Shaping a minibinder against a GUN4 domain protein

A phenylalanine sits amid a largely helical patch on the GUN4 domain-containing protein of Aetokthonos hydrillicola, with a tryptophan, a tyrosine and charged residues around it. Facing this target is a 67-residue, three-helix minibinder. Every structure here, and every rise, fall or standstill in binding, is a computed estimate rather than a measurement.

Target: MQFATSRYSKLADYLWSGEWKKADDETANLMIQVAGEGSNGYLDQQAIEKFPCSDLRIIDFLWVYASKGYFGFSVQKNIYQSLGGTSKYDEKVWKDFVNRVGWTNKKIYTGSGRTEFTLDSKAEACFPHRIHQYEQQKKLCDFPSLASRLVNCNM

Starting binder: PGVEYLTKEQIEEIVEILVELLEPHAKFRGITLDEIAEEVEEIFGGRESYAELIEALVKRLREKNRQ

Backbone model:
């Protein structure tokens, strides 16, 4: 248990101290580490499809519980599906989704308003976000693909 | 496509991990360790899908927060 607990301890600490941006960064780091030795530094389609359900559920529960139900992959997946989202990219659905979760508003996802995010419906489901951004012109994790994995993980 | 289920042993391990992770933080939020364990057991050991159970938890947490 010590090794598994130490894997998530930084994430839990950031979440319960209200350091949402740091928790978001740690979530991305954690997911890349879990997916494999990090020579690539991102999750391709196959890595997403095989991502362990147990780790996804632990991460999701930590986000949901610490944020009083406002953040988490499962919250994002429910919103995405309610807008017509599937595993196949649809431009209109995607634009509606990113607007709805605040990914089009820098002020929301840069993580400065700690108590704001737990009480402000405009911040609903904006985190996790970092894992879906680009680094070195590569998307770290395709959200429609992750949403499909969440479904396969009974999430 | 089929849903990937966790084994009983995997679920028990997740519960232990989460309870241990959250124990030091429970005191700051006024939540007992028993309350955390009950929530975790309900979500992971429940008779319904995680998707349904986590959605119910989201509703409970949001309602509690508005108080």
């Amino acid at each position: 248990m010590q090794f598994a607990t130490s894997r998530y301890s930084k994430l839990a600490d950031y979440l319960w101290s209200g350091e949402w941006k740091k928790a978001d960064d740690e979530t991305a780091n954690l997911m890349i580490q879990v997916a494999g030795e990090g020579s690539n530094g991102y999750l391709d389609q196959q890595a997403i499809e095989k991502f362990p359900c147990s780790d996804l559920r632990i991460i999701d529960f930590l986000w949901v519980y610490a944020s009083k139900g406002y953040f988490g992959f499962s919250v994002q997946k429910n919103i995405y599906q309610s807008l017509g989202g599937t595993s196949k990219y649809d431009e209109k659905v995607w634009k509606d989704f990113v607007n709805r979760v605040g990914w089009t508003n820098k002020k929301i996802y840069t993580g400065s308003g700690r108590t704001e995010f737990t009480l402000d419906s405009k911040a609903e489901a904006c985190f996790p976000h970092r894992i879906h951004q680009y680094e070195q012109q590569k998307k770290l994790c395709d959200f429609p693909s992750l949403a499909s994995r969440l479904v396969n993980c009974n999430m | 496509p089929g849903v990937e289920y966790l084994t009983k042993e995997q679920i028990e391990e997740i519960v232990e991990i989460l309870v241990e992770l959250l124990e030091p933080h429970a005191k700051f939020r006024g939540i007992t360790l028993d309350e955390i364990a009950e929530e975790v057991e309900e979500i992971f050991g429940g008779r319904e899908s995680y998707a349904e159970l986590i959605e119910a938890l989201v509703k409970r947490l949001r309602e509690k927060n508005r108080q």

All mutations are in the binder. Each variant is compared with the baseline, the best design so far, which changes only when a variant is carried forward.

Gain, loss or no change from V to D at position 3 and V to L at position 40? A large predicted loss. In the opening loop, position 3 trades contact with target N154 for a backbone hydrogen bond to R57. Its neighbour E4 loses a salt bridge to target R149 and a backbone pairing with N152. L40, in helix 2, still meets target F61, so the disturbed loop is the likelier cause.

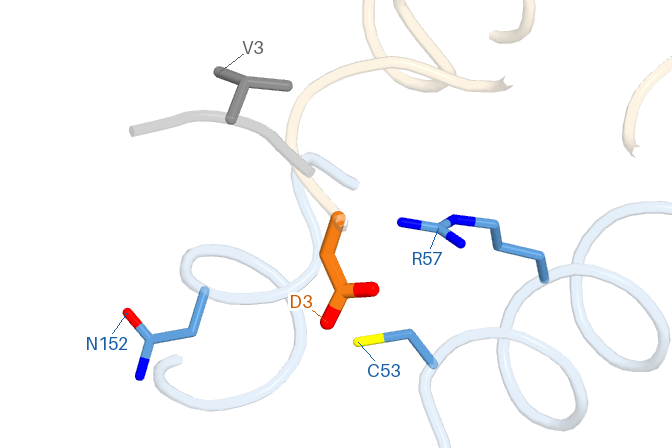
V to D at position 3 near target C53, R57 and N152, old binder overlaid on the new pose, with the old side chain gray, the new orange and the target blue. Only one of the repeated predictions is pictured each time, with dashes for its possible hydrogen bonds; a bond that most other predictions lack is treated as absent in the text.

Do G to N at position 2 and H to D at position 25 bring stronger binding? No, predicted binding weakens sharply. In helix 1, H25 hydrogen-bonds to target D13 and rests against W16; D25 does neither, perhaps repelled by D13. N2 loses the glycine's faint touch on target N152, the binder shifts, and E4 loses its salt bridge.

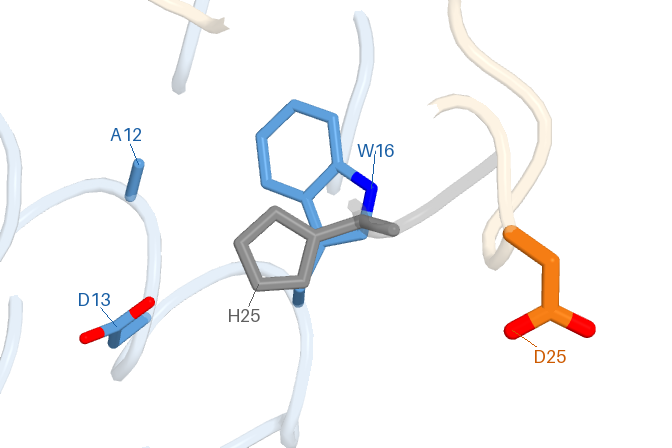
H to D at position 25, with target A12, D13 and W16.

Do V to T at position 58 and L to N at position 61 weaken binding? Yes, greatly, in the model. These helix 3 residues both lie against target V64 and G69, with L61 also reaching Y65 and K68. T58 only grazes the target, and N61 hydrogen-bonds to the backbone of K68 and G69, apparently a poor exchange for nonpolar contact.

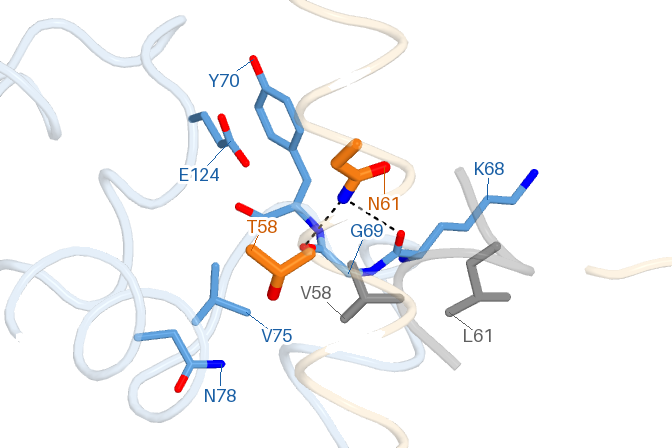
L to N at position 61 and V to T at position 58, poses overlaid, near target K68, G69 and V75.

What comes of E to R at position 4 and F to M at position 44? A large computed loss. R4 keeps none of the glutamate's contacts with target C53, R149 and N152, plausibly because it puts like charges together. In helix 2, M44 also gives up the ring's hold on target R57 and F61.

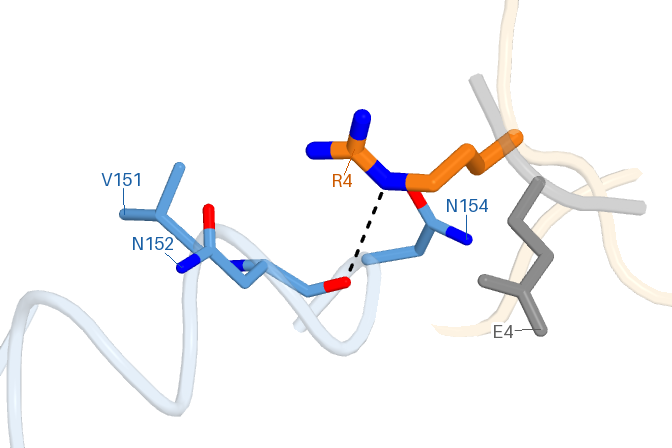
E to R at position 4, poses overlaid, with target V151, N152 and N154.

Do V to I at position 3 and I to T at position 43 bring stronger binding? Yes, stronger binding is predicted. The longer I3 reaches target N152 as well as N154, while T43, in helix 2, still touches F61. The extra reach may help, though neither mutation is tested alone. Both enter the baseline.

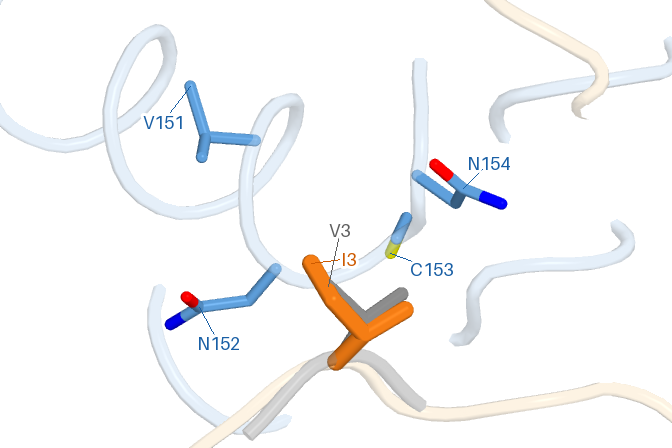
V to I at position 3, with target V151, N152, C153 and N154.

Do I to M at position 14 and I to V at position 54 weaken binding? Yes, the modelled drop is large. M14, in helix 1, keeps target S54 and I58 as partners. The shorter V54, in helix 3, keeps target V64 but loses F61. A looser fit around that ring may contribute, although the contacts change little for such a drop.

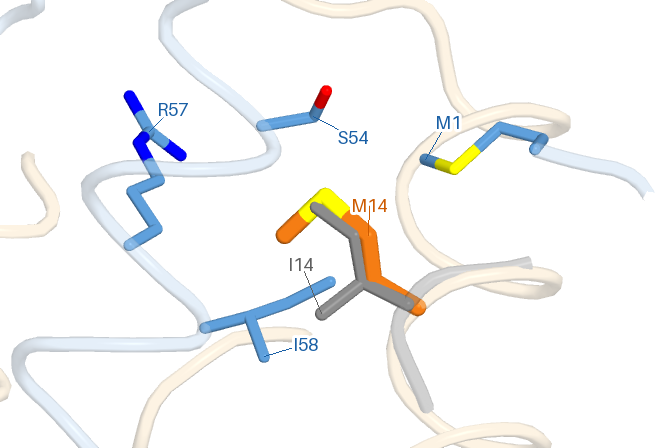
I to M at position 14, with target S54, R57 and I58.

Gain, loss or no change from G to N at position 2 and S to G at position 49? A predicted gain. Position 2 still just brushes target N152. In the loop before helix 3, position 49 exchanges a faint touch on target N154 for a backbone hydrogen bond to R57, perhaps helped by glycine's flexibility. Binder L21 also gains target A12 and W16, and binder R47 reaches V64. Both mutations are carried forward.

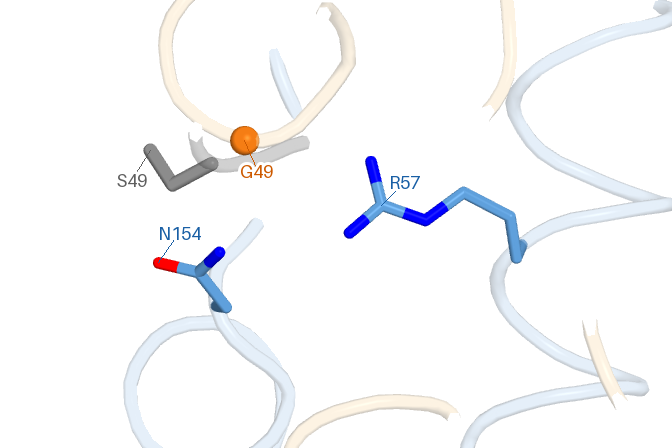
S to G at position 49, with target R57 and N154.

Do T to I at position 43 and E to D at position 48 bring stronger binding? No; predicted binding about matches the baseline. T43 now lies against target V64 and K68, and isoleucine adds Y65, while loop position 48 stays peripheral. Threonine therefore looks dispensable here, but it stays.

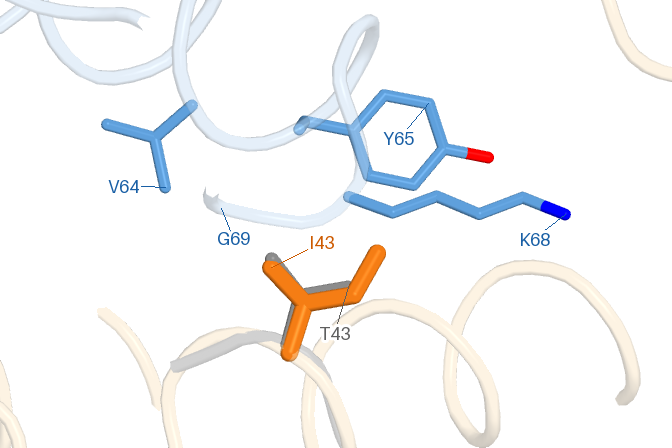
T to I at position 43, with target V64, Y65 and K68.

Do Y to N at position 50 and L to P at position 53 weaken binding? Yes, severely, by prediction. Y50 lies against target R57 and F61 and hydrogen-bonds to D60 and the F61 backbone, while L53 leans on R57. Neither replacement holds a contact, and the binder shifts. Asparagine lacks tyrosine's reach, and proline may distort helix 3.

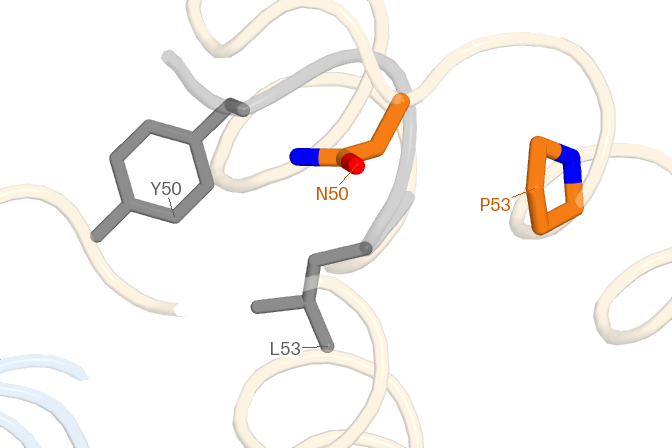
Y to N at position 50 and L to P at position 53, poses overlaid, with no target residue close enough to draw.

What follows from L to V at position 6 and F to V at position 44? Essentially no computed change. In the opening loop, V6 loses target S54 and only skims C53. V44 loses target V64 but keeps F61 and Y65, which may be enough.

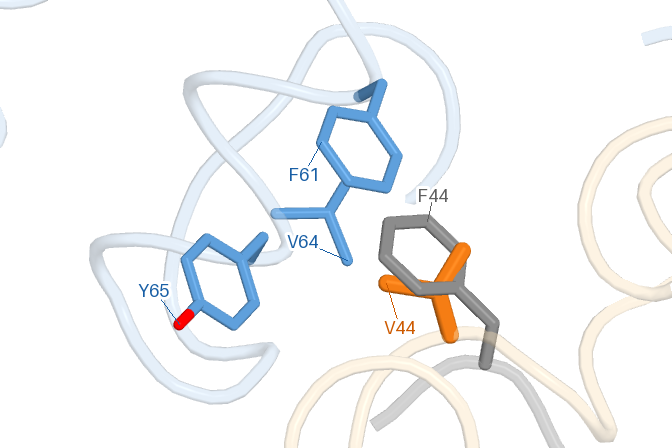
F to V at position 44, with target F61, V64 and Y65.

Do K to P at position 8 and H to F at position 25 bring stronger binding? No; the estimate stays near the baseline. Position 8, early in helix 1, has no stable target contact either way. F25 keeps target W16 and adds Y65, suggesting that either ring suits this aromatic corner.

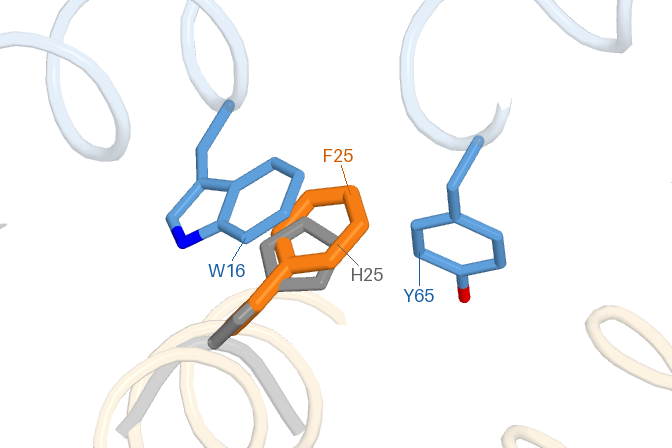
H to F at position 25, with target W16 and Y65.

Do Y to F at position 5 and E to A at position 20 weaken binding? No, predicted binding looks unaffected. F5 meets target N154 just as the tyrosine does. In helix 1, A20 gives up a hydrogen bond to target T5, which seems to be worth little, perhaps because water competes for it.

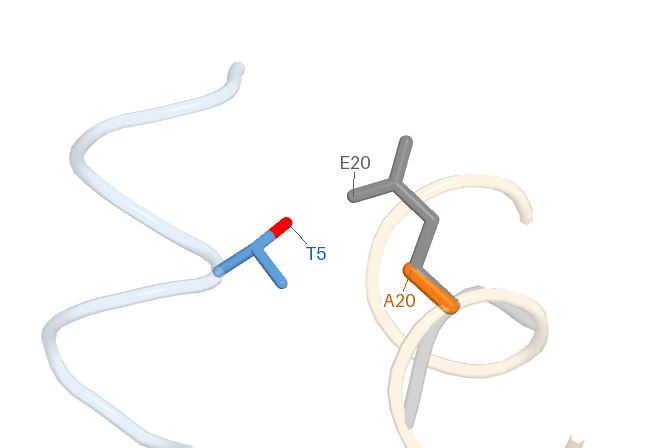
E to A at position 20, with target T5.

Gain, loss or no change from I to V at position 3 and L to I at position 57? No real change is predicted. V3 loses target N152, and I57, in helix 3, keeps target F61. This cautions against crediting the earlier gain to I3 alone.

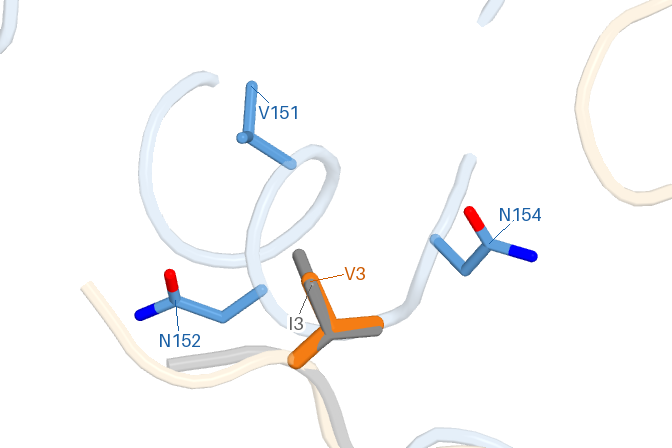
I to V at position 3, with target V151, N152 and N154.

Do N to S at position 2 and I to V at position 17 bring stronger binding? No; modelled binding is about level. S2 remains at the fringe of target N152, and the smaller V17, in helix 1, still reaches target I58.

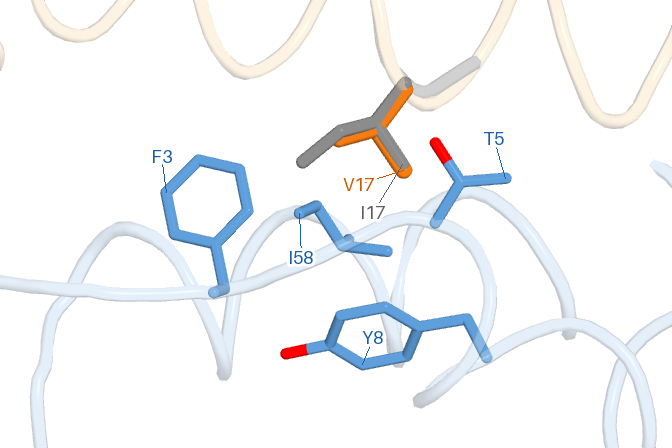
I to V at position 17, with target T5, Y8 and I58.

Do L to H at position 21 and F to G at position 44 weaken binding? Yes, the predicted loss is large, and the model cannot place the binder reliably. In the baseline, L21 nestles among target T5, Y8, S9, A12 and L62, and F44 covers F61, V64 and Y65. Histidine may be too polar for that niche, and glycine could leave a gap and loosen helix 2, but their effects cannot be separated.

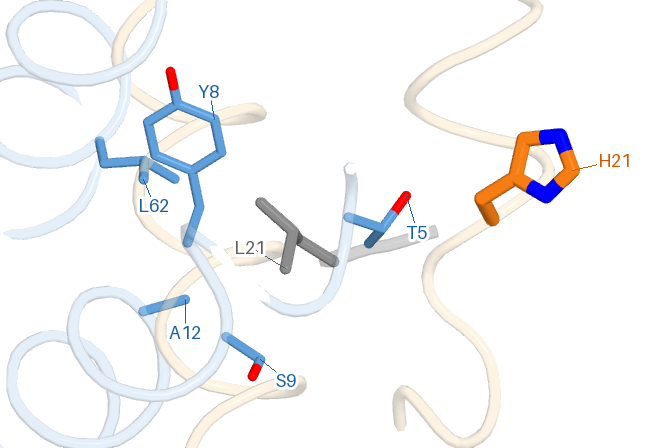
L to H at position 21, laid onto the earlier pose, with target T5, Y8, S9, A12 and L62.

What comes of N to S at position 2 and F to M at position 44? Little computed change. S2 again brushes target N152, and M44 retains F61, V64 and Y65. That points toward R4 as the culprit when M44 first appears, although the baseline has since changed.

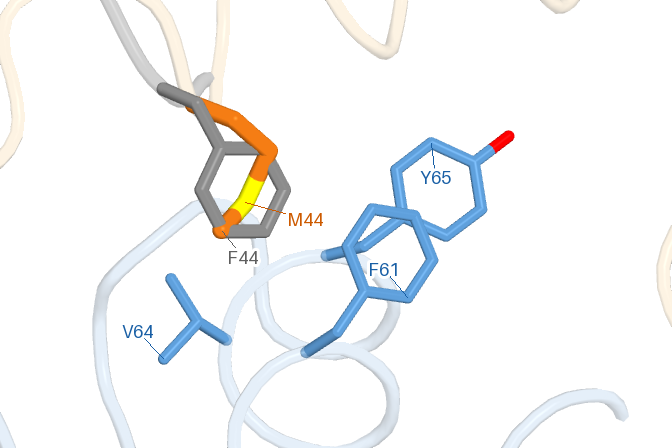
F to M at position 44, with target F61, V64 and Y65.

The best design carries G to N at position 2, V to I at position 3, I to T at position 43 and S to G at position 49. It is predicted to bind far better than the start, with a confidently modelled interface.

Final binder: PNIEYLTKEQIEEIVEILVELLEPHAKFRGITLDEIAEEVEETFGGREGYAELIEALVKRLREKNRQ

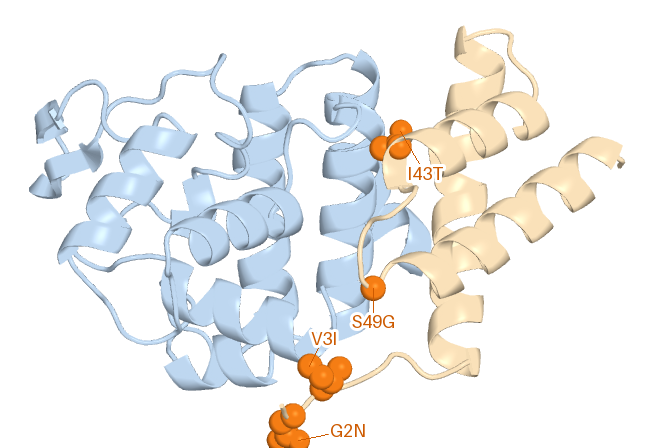
The final complex, target pale blue and binder pale orange, with side chains that differ from the start as orange spheres.

What does this target want? The predictions favor nonpolar cover over its F61, V64 and Y65, supplied by binder L18, L22, V40, I54, L57 and position 44, where F, M or V serves. Along helix 1 they favor isoleucine at 14, leucine at 21 and a ring at 25 against target W16. Polar anchors complete the interface: binder E4 to target R149 and N152, binder Y50 to D60, and the binder's G49 backbone to R57. Position 3 suits a branched nonpolar residue, while 2, 5, 8, 17, 20, 43 and 48 tolerate the changes tried.

Since mutations come in pairs, the warnings are inferences. The predictions disfavor aspartate at binder position 3 or 25, a positive charge at 4, glycine at 44, proline at 53, shrinking 50 or 54, and polar replacements at 21 or, in the starting pose, at 58 and 61.